# Reworking a Nanobody Interface on a DUF503 Domain Protein

The target is a DUF503 domain-containing protein from *Desulfonauticus*, and the binder is a nanobody of 112 residues. All structures and binding outcomes here are computed predictions; none has been measured.

Target sequence: MLIGVLKIKFKLHAVFSLKEKRKIAQSLKQKIKNKYNIAIAEVNHQDSLDFLEFGIVTISNKMNQIESILKKVQNYIEAMSSEEIIEIHTDFFGY

Starting nanobody: EVQLVESGGGLVQAGGSLRLSCVASGIMLKSGYFAWYRQPPGNERDWVATIEGDRIFYADSVKGRFTVSRDNAKNTLYLQMNSLEPEDTATYYCWDRLLEIWGQGTLVTVSS

Computed backbone of the complex, before any changes:
Amino acid sequence: MLIGVLKIKFKLHAVFSLKEKRKIAQSLKQKIKNKYNIAIAEVNHQDSLDFLEFGIVTISNKMNQIESILKKVQNYIEAMSSEEIIEIHTDFFGY
Amino acid sequence: EVQLVESGGGLVQAGGSLRLSCVASGIMLKSGYFAWYRQPPGNERDWVATIEGDRIFYADSVKGRFTVSRDNAKNTLYLQMNSLEPEDTATYYCWDRLLEIWGQGTLVTVSS
């Protein structure tokens, strides 16, 4: 079993409350989940108005399927969101 | 379909005033998170102001000169711009941050 991880960190501008940040985060998560068969969560910076970081995972028996899905997810996020992406990390594990 | 349409841009003398409008359709402005941005010629988009619920926030460069308001009956967001300066020359955009929808923009030119 192979596990793929995609971590994406956003720099948020002009966010003035955690209530507002939670709405932004939930909207982005829902759009990604609706489009792709992946699990997603906010994995860091929960108390920050300036940063938002998602962890995204998928599983497959084939490396090329994991690579394809994670690339599609990254391309979708870059195309659909106007939020500034400042870090992108991918990793792959055998399990 | 969700749309944001800006209007009210034009040519104005320095020291003058303009009021921009952003008419929303397919969504209610009352329950959203909206911002005004501007893009000066040849530059990146700059944040101008945000309205979220009853709270309004302004960039330092426009505080005291620009005022945001909302007419819920007309589903319209306004930007009242007073004491305009040549540096305020830009295309002004309305943005729904949660839906990731931009308006087409309206050009404001401030002449000296």

How does the starting design sit? In the model, it covers a helix and two loops of the target. From CDR1, Y33 lies against the target's helix residues E20 and I24 and hydrogen-bonds to the backbone of loop residue A14. Framework W47 rests on A14 and F16, and F57 of CDR2 also covers F16. Two more CDR2 residues take part: E52 sits against E20, an acid beside an acid, and R55 hydrogen-bonds to S17.

CDR3 does the most. R97 hydrogen-bonds to the backbone of H13 and A14, lies on I24 and forms a salt bridge with E83. L98 nestles against K23 and I24, while its backbone bonds to S27 and K31; the backbone of L99 also bonds to K31. E100 bonds to S81 and to the backbone of S82, though E83, another acid, is close. W95 and framework W102 cover S82, and W102 hydrogen-bonds to it as well.

Each trial edits the incumbent, the best design so far, and is compared with it.

## Trial 1: F to W at position 57, E to F at position 100

What happens when one CDR2 aromatic is exchanged for a larger one, and an acid in CDR3 becomes aromatic?

The pair is predicted to weaken binding severely, so the starting design remains the incumbent. F57 had covered the target's F16, and E100 had bonded to S81 and the backbone of S82. The model finds no reliable placement for the variant, so its new contacts cannot be read. A likely factor is that F100 cannot replace the polar bonds of E100, but the two edits are not separated here.

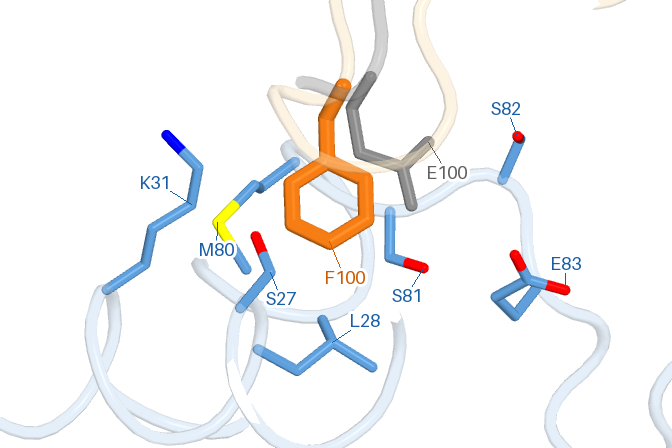
E to F at position 100, with the old side chain in gray, the new one in orange and target residues including K31, S81, S82 and E83 in blue. Only one of the repeated predictions is pictured each time, with dashes for its possible hydrogen bonds; some don't hold up in repeat predictions, and the text doesn't count them.

## Trial 2: R to D at position 97

How does the complex respond when a basic CDR3 residue becomes an acidic one?

The edit is predicted to destabilize the complex by a wide margin, and the incumbent stays. R97 had paired with the target's E83, bonded to the backbone of H13 and A14, and lain on I24. D97 brings a negative charge to a place where the target already has one, which probably costs the salt bridge and adds repulsion. No dependable pose emerges for the variant.

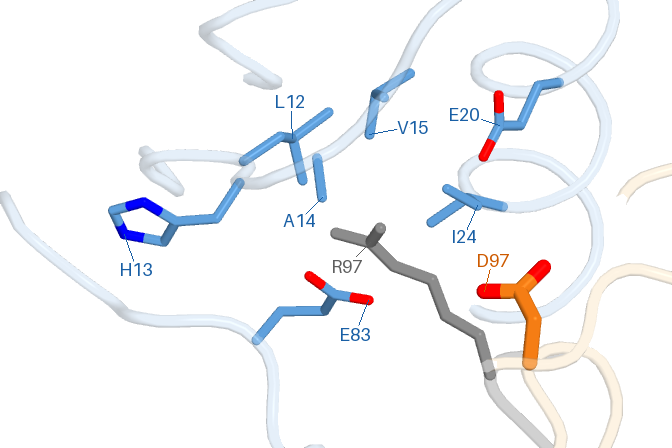
R to D at position 97, laid onto the earlier design's pose, with target residues H13, A14, I24 and E83.

## Trial 3: L to F at position 98

Can a CDR3 leucine give way to a bulkier, aromatic side chain?

By the score, the variant is far inferior, and the incumbent is kept. L98 had rested on K23 and I24 of the target helix, with its backbone bonded to S27 and K31. Phenylalanine is also hydrophobic, so the loss may reflect its size and shape rather than its polarity. The model is too unsure of the variant's position to show which contacts give way.

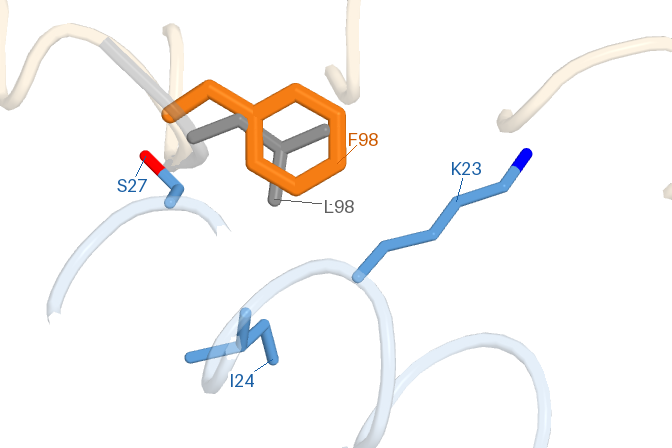
L to F at position 98, with target residues K23, I24 and S27.

## Trial 4: R to L at position 55, R to D at position 97

What if two arginines are replaced together, one in CDR2 by leucine and one in CDR3 by aspartate?

Predicted affinity falls sharply, and the incumbent is unchanged. R55 had hydrogen-bonded to the target's S17; R97 had held E83, I24 and the backbone of H13 and A14. Since R to D at position 97 also fails badly alone, it is probably enough to account for much of this loss. What leucine does at position 55 stays hidden, as the variant has no trustworthy pose.

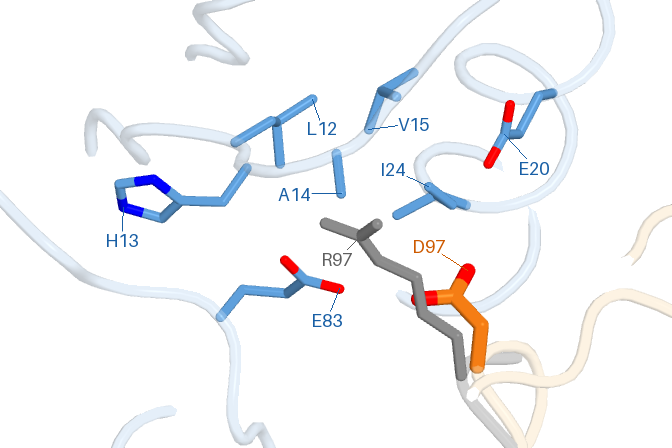
R to D at position 97, laid onto the earlier design's pose, with target residues H13, A14, I24 and E83.

## Trial 5: Y to H at position 33, T to N at position 50

Here a CDR1 tyrosine becomes histidine while a CDR2 threonine becomes asparagine. Does the interface hold?

The modelled interface deteriorates greatly, and the incumbent holds its place. Y33 had covered E20 and I24 and bonded to the backbone of A14, whereas T50 had only marginal contact with A14 and F16. Histidine is smaller and more polar than tyrosine, so it may cover I24 less well. The edits came together, however, and the variant's placement is unresolved.

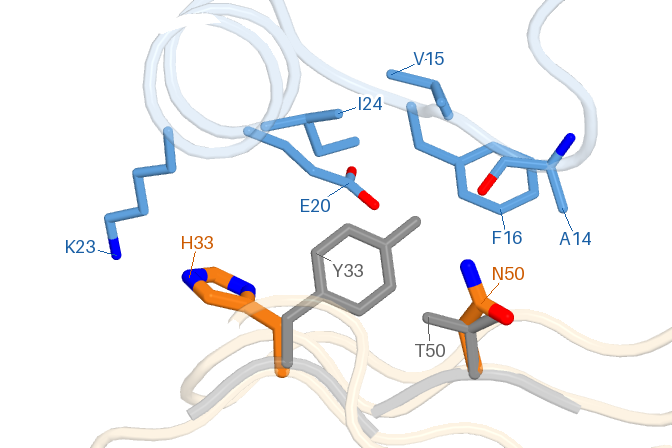
Y to H at position 33 and T to N at position 50, laid onto the earlier design's pose, with target residues A14, F16, E20 and I24.

## Trial 6: R to S at position 97, L to R at position 98

Two neighbors in CDR3 change: arginine to serine, then leucine to arginine. Does moving the positive charge along by one position work?

Binding is predicted to weaken by a large amount, and the incumbent carries on. R97 had formed the salt bridge with E83, which uncharged serine cannot do. L98 had covered K23 and I24, and R98 would bring a positive charge toward the target's own lysine. Either change could plausibly hurt; the trial cannot divide the blame, and the model offers no firm pose.

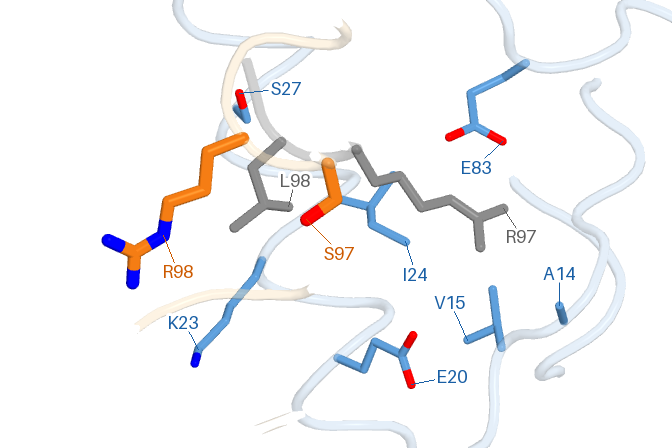
R to S at position 97 and L to R at position 98, laid onto the earlier design's pose, with target residues K23, I24, S27 and E83.

## Trial 7: R to V at position 97

What does a small hydrophobic side chain do in place of the CDR3 arginine?

It leaves the design far inferior by the score, so the incumbent survives. Valine might still touch I24, but it has no charge for E83 and no polar group for the backbone of H13 and A14. Losing those polar interactions is the likely reason. The variant's own contacts remain unknown, because its modelled position is not dependable.

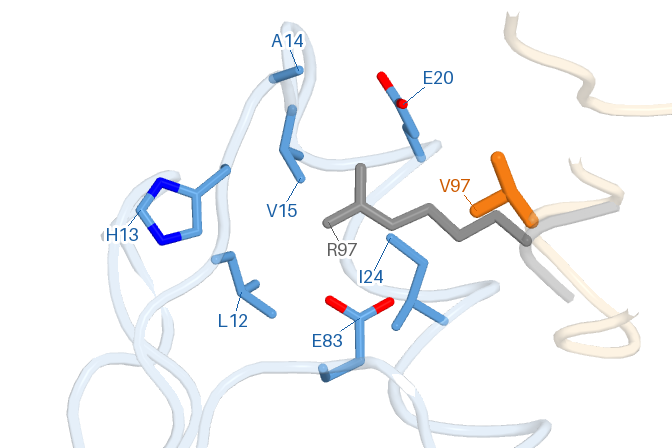
R to V at position 97, laid onto the earlier design's pose, with target residues H13, A14, I24 and E83.

## Trial 8: L to M at position 99

How does CDR3 fare when one hydrophobic residue is exchanged for another, more flexible one?

The edit is predicted to strengthen binding, a plain gain, and the variant becomes the new incumbent. L99 had offered a backbone hydrogen bond to the target's K31; M99 keeps only faint contact there. Nearby, L98 now also touches S27, while Y33 loses its bond to the backbone of A14. These contacts, more lost than gained, do not explain the improvement.

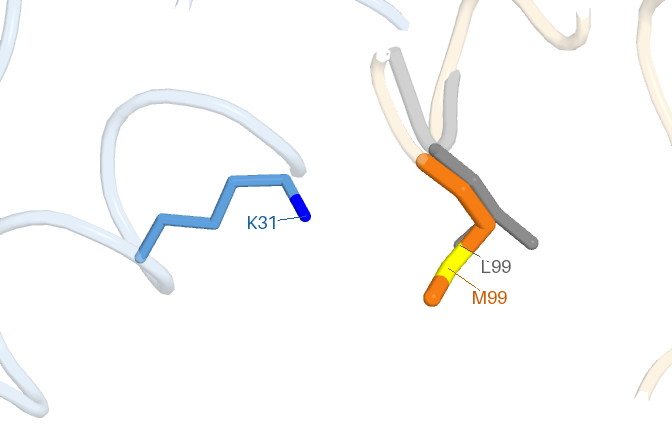
L to M at position 99, with target residue K31.

## Trial 9: E to T at position 100

Would a shorter, uncharged side chain serve better than the CDR3 glutamate?

The complex is predicted to be strongly destabilized, and the incumbent with M99 stays. In that design, E100 sits on M80 and S81 and bonds to S81 and to the backbone of S82, with E83 close by. T100 bonds to K31 instead and touches S82, but the bond to the S82 backbone is gone, and W102 no longer covers S82. Threonine is probably too short to keep the glutamate's contacts, even though it removes a like charge near E83.

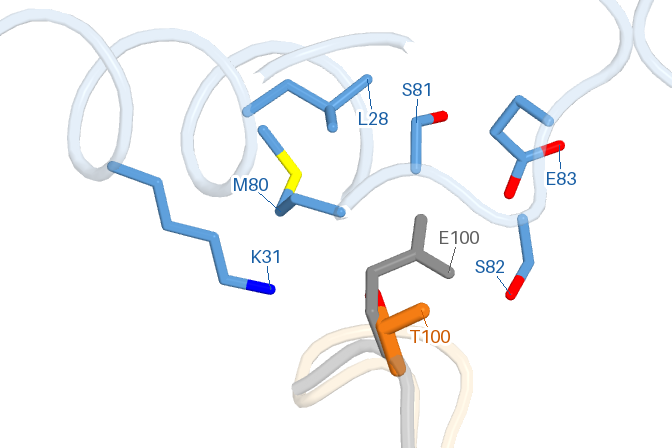
E to T at position 100, with target residues K31, M80, S81, S82 and E83.

## Trial 10: R to T at position 97

Can threonine, small but able to hydrogen-bond, stand in for the CDR3 arginine?

Predicted affinity falls heavily, and the incumbent is retained. R97 had joined E83 through a salt bridge, bonded to the backbone of H13 and A14, and covered I24. Threonine is polar but uncharged and much shorter, so it likely cannot do all of this. Its actual contacts are not resolved with any confidence.

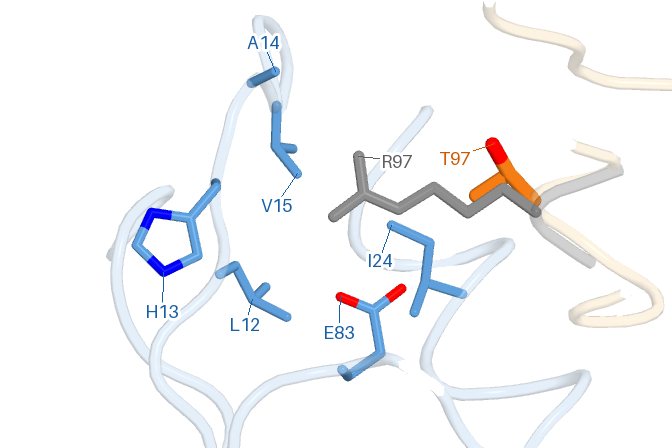
R to T at position 97, laid onto the earlier design's pose, with target residues H13, A14, I24 and E83.

## Trial 11: L to R at position 98, M to L at position 99

What follows if position 98 becomes arginine while position 99 goes back to leucine?

The modelled interface deteriorates badly, and neither edit is carried forward. L98 had covered K23, I24 and S27 and bonded to S27 through its backbone; M99 had only grazed K31. Leucine at position 99 was tolerated in the starting design, so arginine at position 98 is the likelier culprit, perhaps because it places a positive charge near K23. The pose is too uncertain to confirm this.

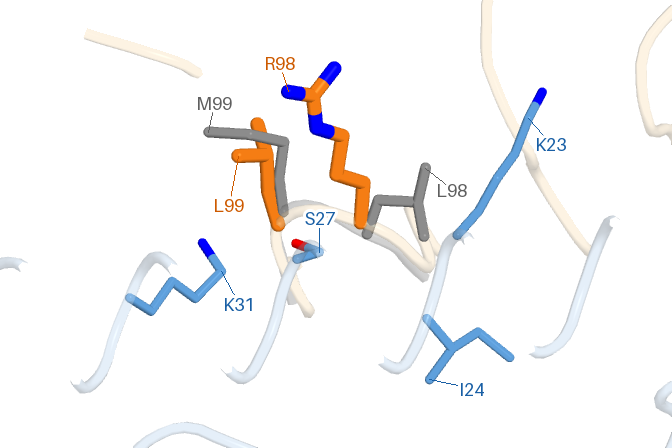
L to R at position 98 and M to L at position 99, laid onto the earlier design's pose, with target residues K23, I24, S27 and K31.

## Trial 12: R to K at position 55

One basic residue replaces another in CDR2. Does the exchange matter?

Barely: the score is about level, and the incumbent stays. R55 had bonded to S17 and formed a salt bridge with E20, yet K55 makes no lasting contact with the target. E100 also loses its contact with M80. That so little changes suggests that R55's contacts contribute little to the predicted binding.

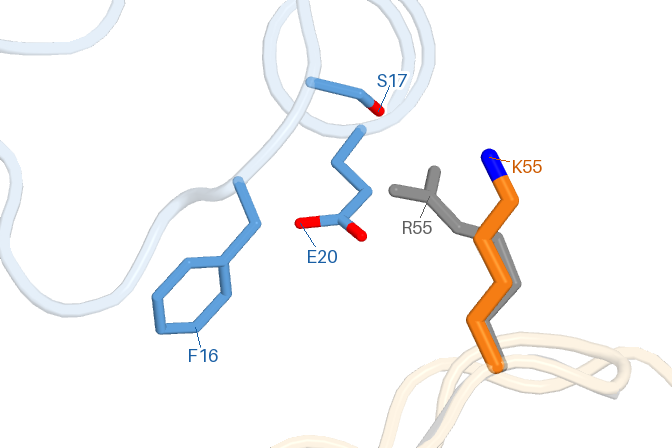
R to K at position 55, with target residues F16, S17 and E20.

## Trial 13: Y to P at position 33

What becomes of CDR1 when its tyrosine is replaced by rigid, non-aromatic proline?

The variant is far inferior by the score, leaving the incumbent as it was. Y33 had covered both E20 and I24, while P33 touches only E20. The whole pose shifts, R55 loses its salt bridge with E20, and E100 leaves M80. Proline's smaller surface probably cannot replace the aromatic ring over I24.

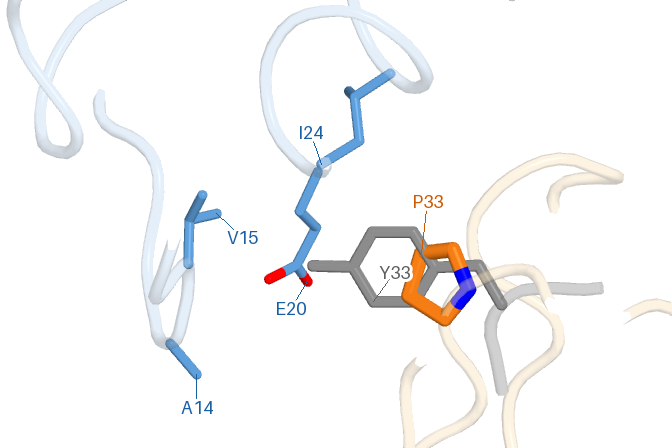
Y to P at position 33, with target residues A14, E20 and I24.

## Trial 14: E to R at position 52, R to L at position 55

In CDR2, an acid becomes a base and a base becomes hydrophobic. How does the design fare?

This pair is predicted to destabilize the complex greatly, so the incumbent remains. E52 had touched E20 and K23, forming a salt bridge with K23 despite the like charge of E20. R55 had bonded to S17 and paired with E20. R52 would face K23 with a matching positive charge, a plausible source of trouble, but the edits are not isolated and no reliable pose is available.

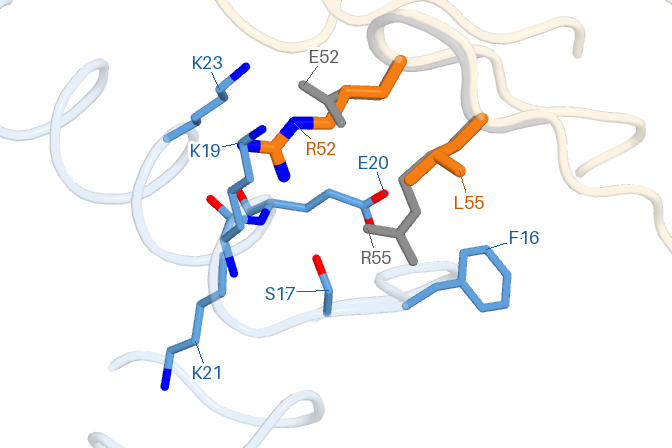
E to R at position 52 and R to L at position 55, laid onto the earlier design's pose, with target residues S17, E20 and K23.

## Trial 15: T to W at position 50, R to D at position 55

Does CDR2 accept a large aromatic at position 50 together with an acid at position 55?

Binding is predicted to weaken profoundly, and the incumbent is not displaced. T50 had only slight contact with A14; R55 had bonded to S17 and paired with E20. Tryptophan may be too large for its place, and D55 would set a negative charge near E20. Which matters more cannot be told, since the model leaves the variant's position open.

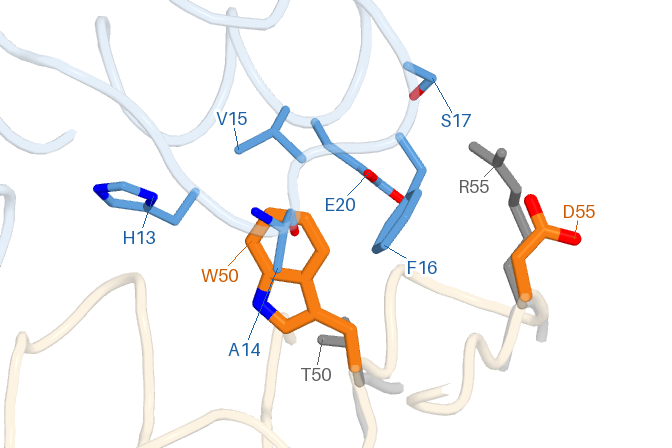
T to W at position 50 and R to D at position 55, laid onto the earlier design's pose, with target residues A14, F16, S17 and E20.

## Trial 16: R to A at position 55, E to D at position 100

What if the CDR2 arginine is trimmed to alanine while the CDR3 glutamate is shortened to aspartate?

The modelled interface improves, and the double variant becomes the new incumbent. A55 gives up the contacts with S17 and E20 and makes no stable ones of its own. D100 leaves M80 but keeps the bond to the S82 backbone, adds another to S82 itself, and touches S81 and S82. The firmer hold on S82 may help, though the gain belongs to the pair and cannot be assigned to either edit.

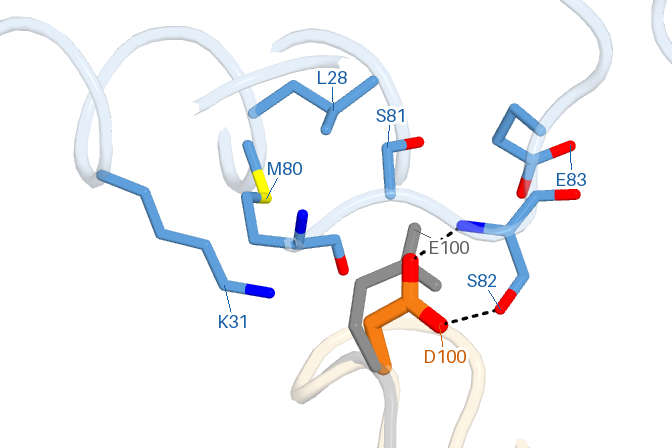
E to D at position 100, with target residues K31, M80, S81, S82 and E83.

## Trial 17: W to T at position 95, R to L at position 97

CDR3 now trades a tryptophan for threonine and an arginine for leucine. What is the effect?

Predicted affinity drops steeply, and the incumbent stands. W95 had covered S82, and R97 had held E83, I24 and the backbone of H13 and A14. Leucine cannot form the salt bridge, which fits the failure of other uncharged residues at position 97. The share due to W95 is unknown, and the variant's pose is unsettled.

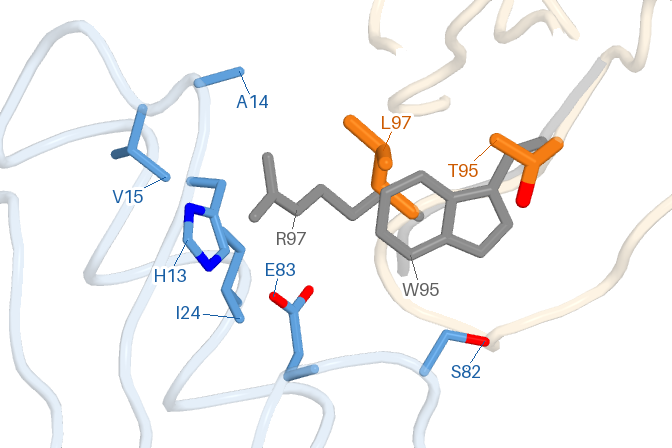
W to T at position 95 and R to L at position 97, laid onto the earlier design's pose, with target residues A14, I24, S82 and E83.

## Trial 18: E to L at position 52

Is a hydrophobic side chain of similar size a fair substitute for the CDR2 glutamate?

The design becomes far inferior by the score, and the edit is dropped. E52 had touched E20 and K23 and formed a salt bridge with K23. Leucine removes the unfavorable like charge beside E20, but it also gives up the pairing with K23, which is probably the greater loss. No clear pose exists for checking this.

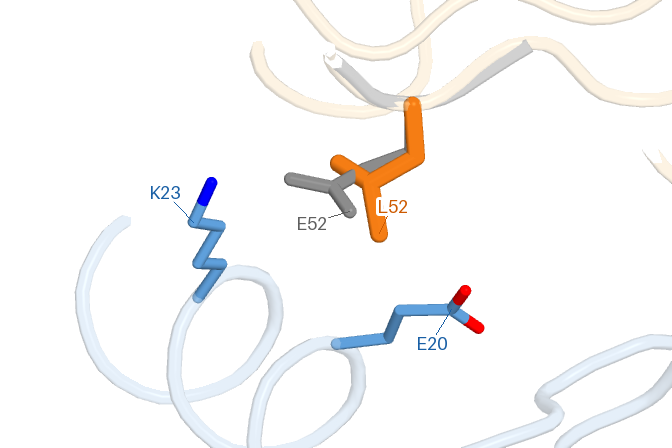
E to L at position 52, laid onto the earlier design's pose, with target residues E20 and K23.

## Trial 19: D to Q at position 100

How does the CDR3 aspartate compare with a longer, uncharged amide?

Glutamine is superior by the score, a plain predicted gain, and the variant becomes the incumbent. D100 had touched S81 and S82, with bonds to S82 and its backbone. Q100 keeps the backbone bond, reaches M80 and S81, and adds a hydrogen bond to E83. W95 now touches E83 too, while the backbone of L98 loses a bond to K31. Being neutral, glutamine can probably sit beside acidic E83 more comfortably than an acid can.

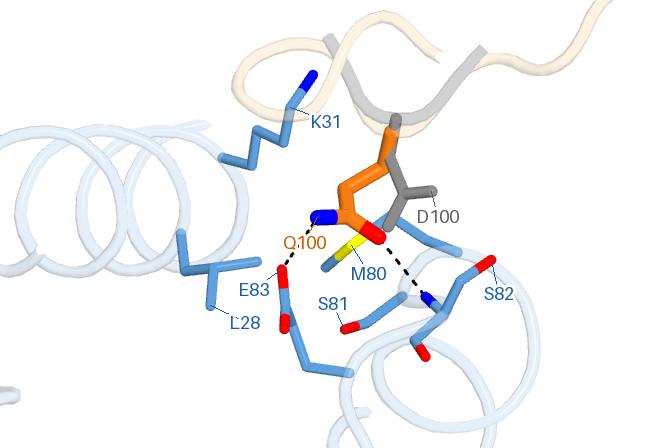
D to Q at position 100, with target residues K31, M80, S81, S82 and E83.

## The best design

The last incumbent is the overall best, and it is predicted to bind far better than the starting design. It differs by three edits: R to A at position 55, L to M at position 99 and, by way of aspartate, E to Q at position 100. The model places it with confidence.

Final nanobody: EVQLVESGGGLVQAGGSLRLSCVASGIMLKSGYFAWYRQPPGNERDWVATIEGDAIFYADSVKGRFTVSRDNAKNTLYLQMNSLEPEDTATYYCWDRLMQIWGQGTLVTVSS

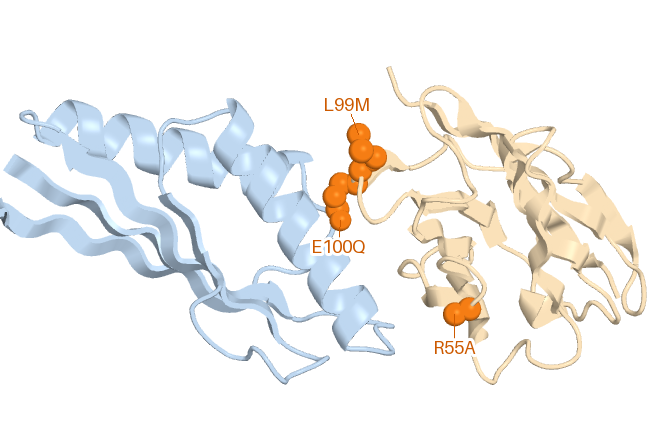
The whole final complex, with the target in pale blue, the binder in pale orange and the side chains that differ from the start as orange spheres.

## What this target wants from a binder

The predictions favor a positive, long-reaching side chain at position 97, where arginine meets E83, I24 and the backbone of H13 and A14. Aspartate, valine and threonine each fail there alone, and serine and leucine fail in pairs. At position 98 they favor leucine against K23 and I24: phenylalanine fails alone, and arginine fails in both of its pairings.

Position 100 calls for a polar side chain that keeps its bond to the S82 backbone. Glutamine, which also bonds to E83, does best, while threonine loses the S82 backbone bond and fails. Aspartate did well only alongside alanine at position 55, and phenylalanine failed alongside another edit, so those two readings are less certain.

At position 33, tyrosine over E20 and I24 is favored. Proline fails alone, and histidine fails in a pair. At position 52, glutamate appears worth keeping for its pairing with K23, despite E20 nearby; leucine fails alone, and arginine fails in a pair.

Position 55 looks more forgiving. Lysine is neutral there, and alanine is part of a winning pair, though leucine and aspartate were seen only in losing pairs. Methionine is favored over leucine at position 99, for reasons the contacts do not reveal. Positions 50, 57 and 95 were never tested alone, so keeping T50, F57 and W95 is the cautious choice, not a proven need.

Overall, the predictions advise against removing the positive charge that meets E83, bringing a new one toward K23, or giving up the aromatic cover over I24.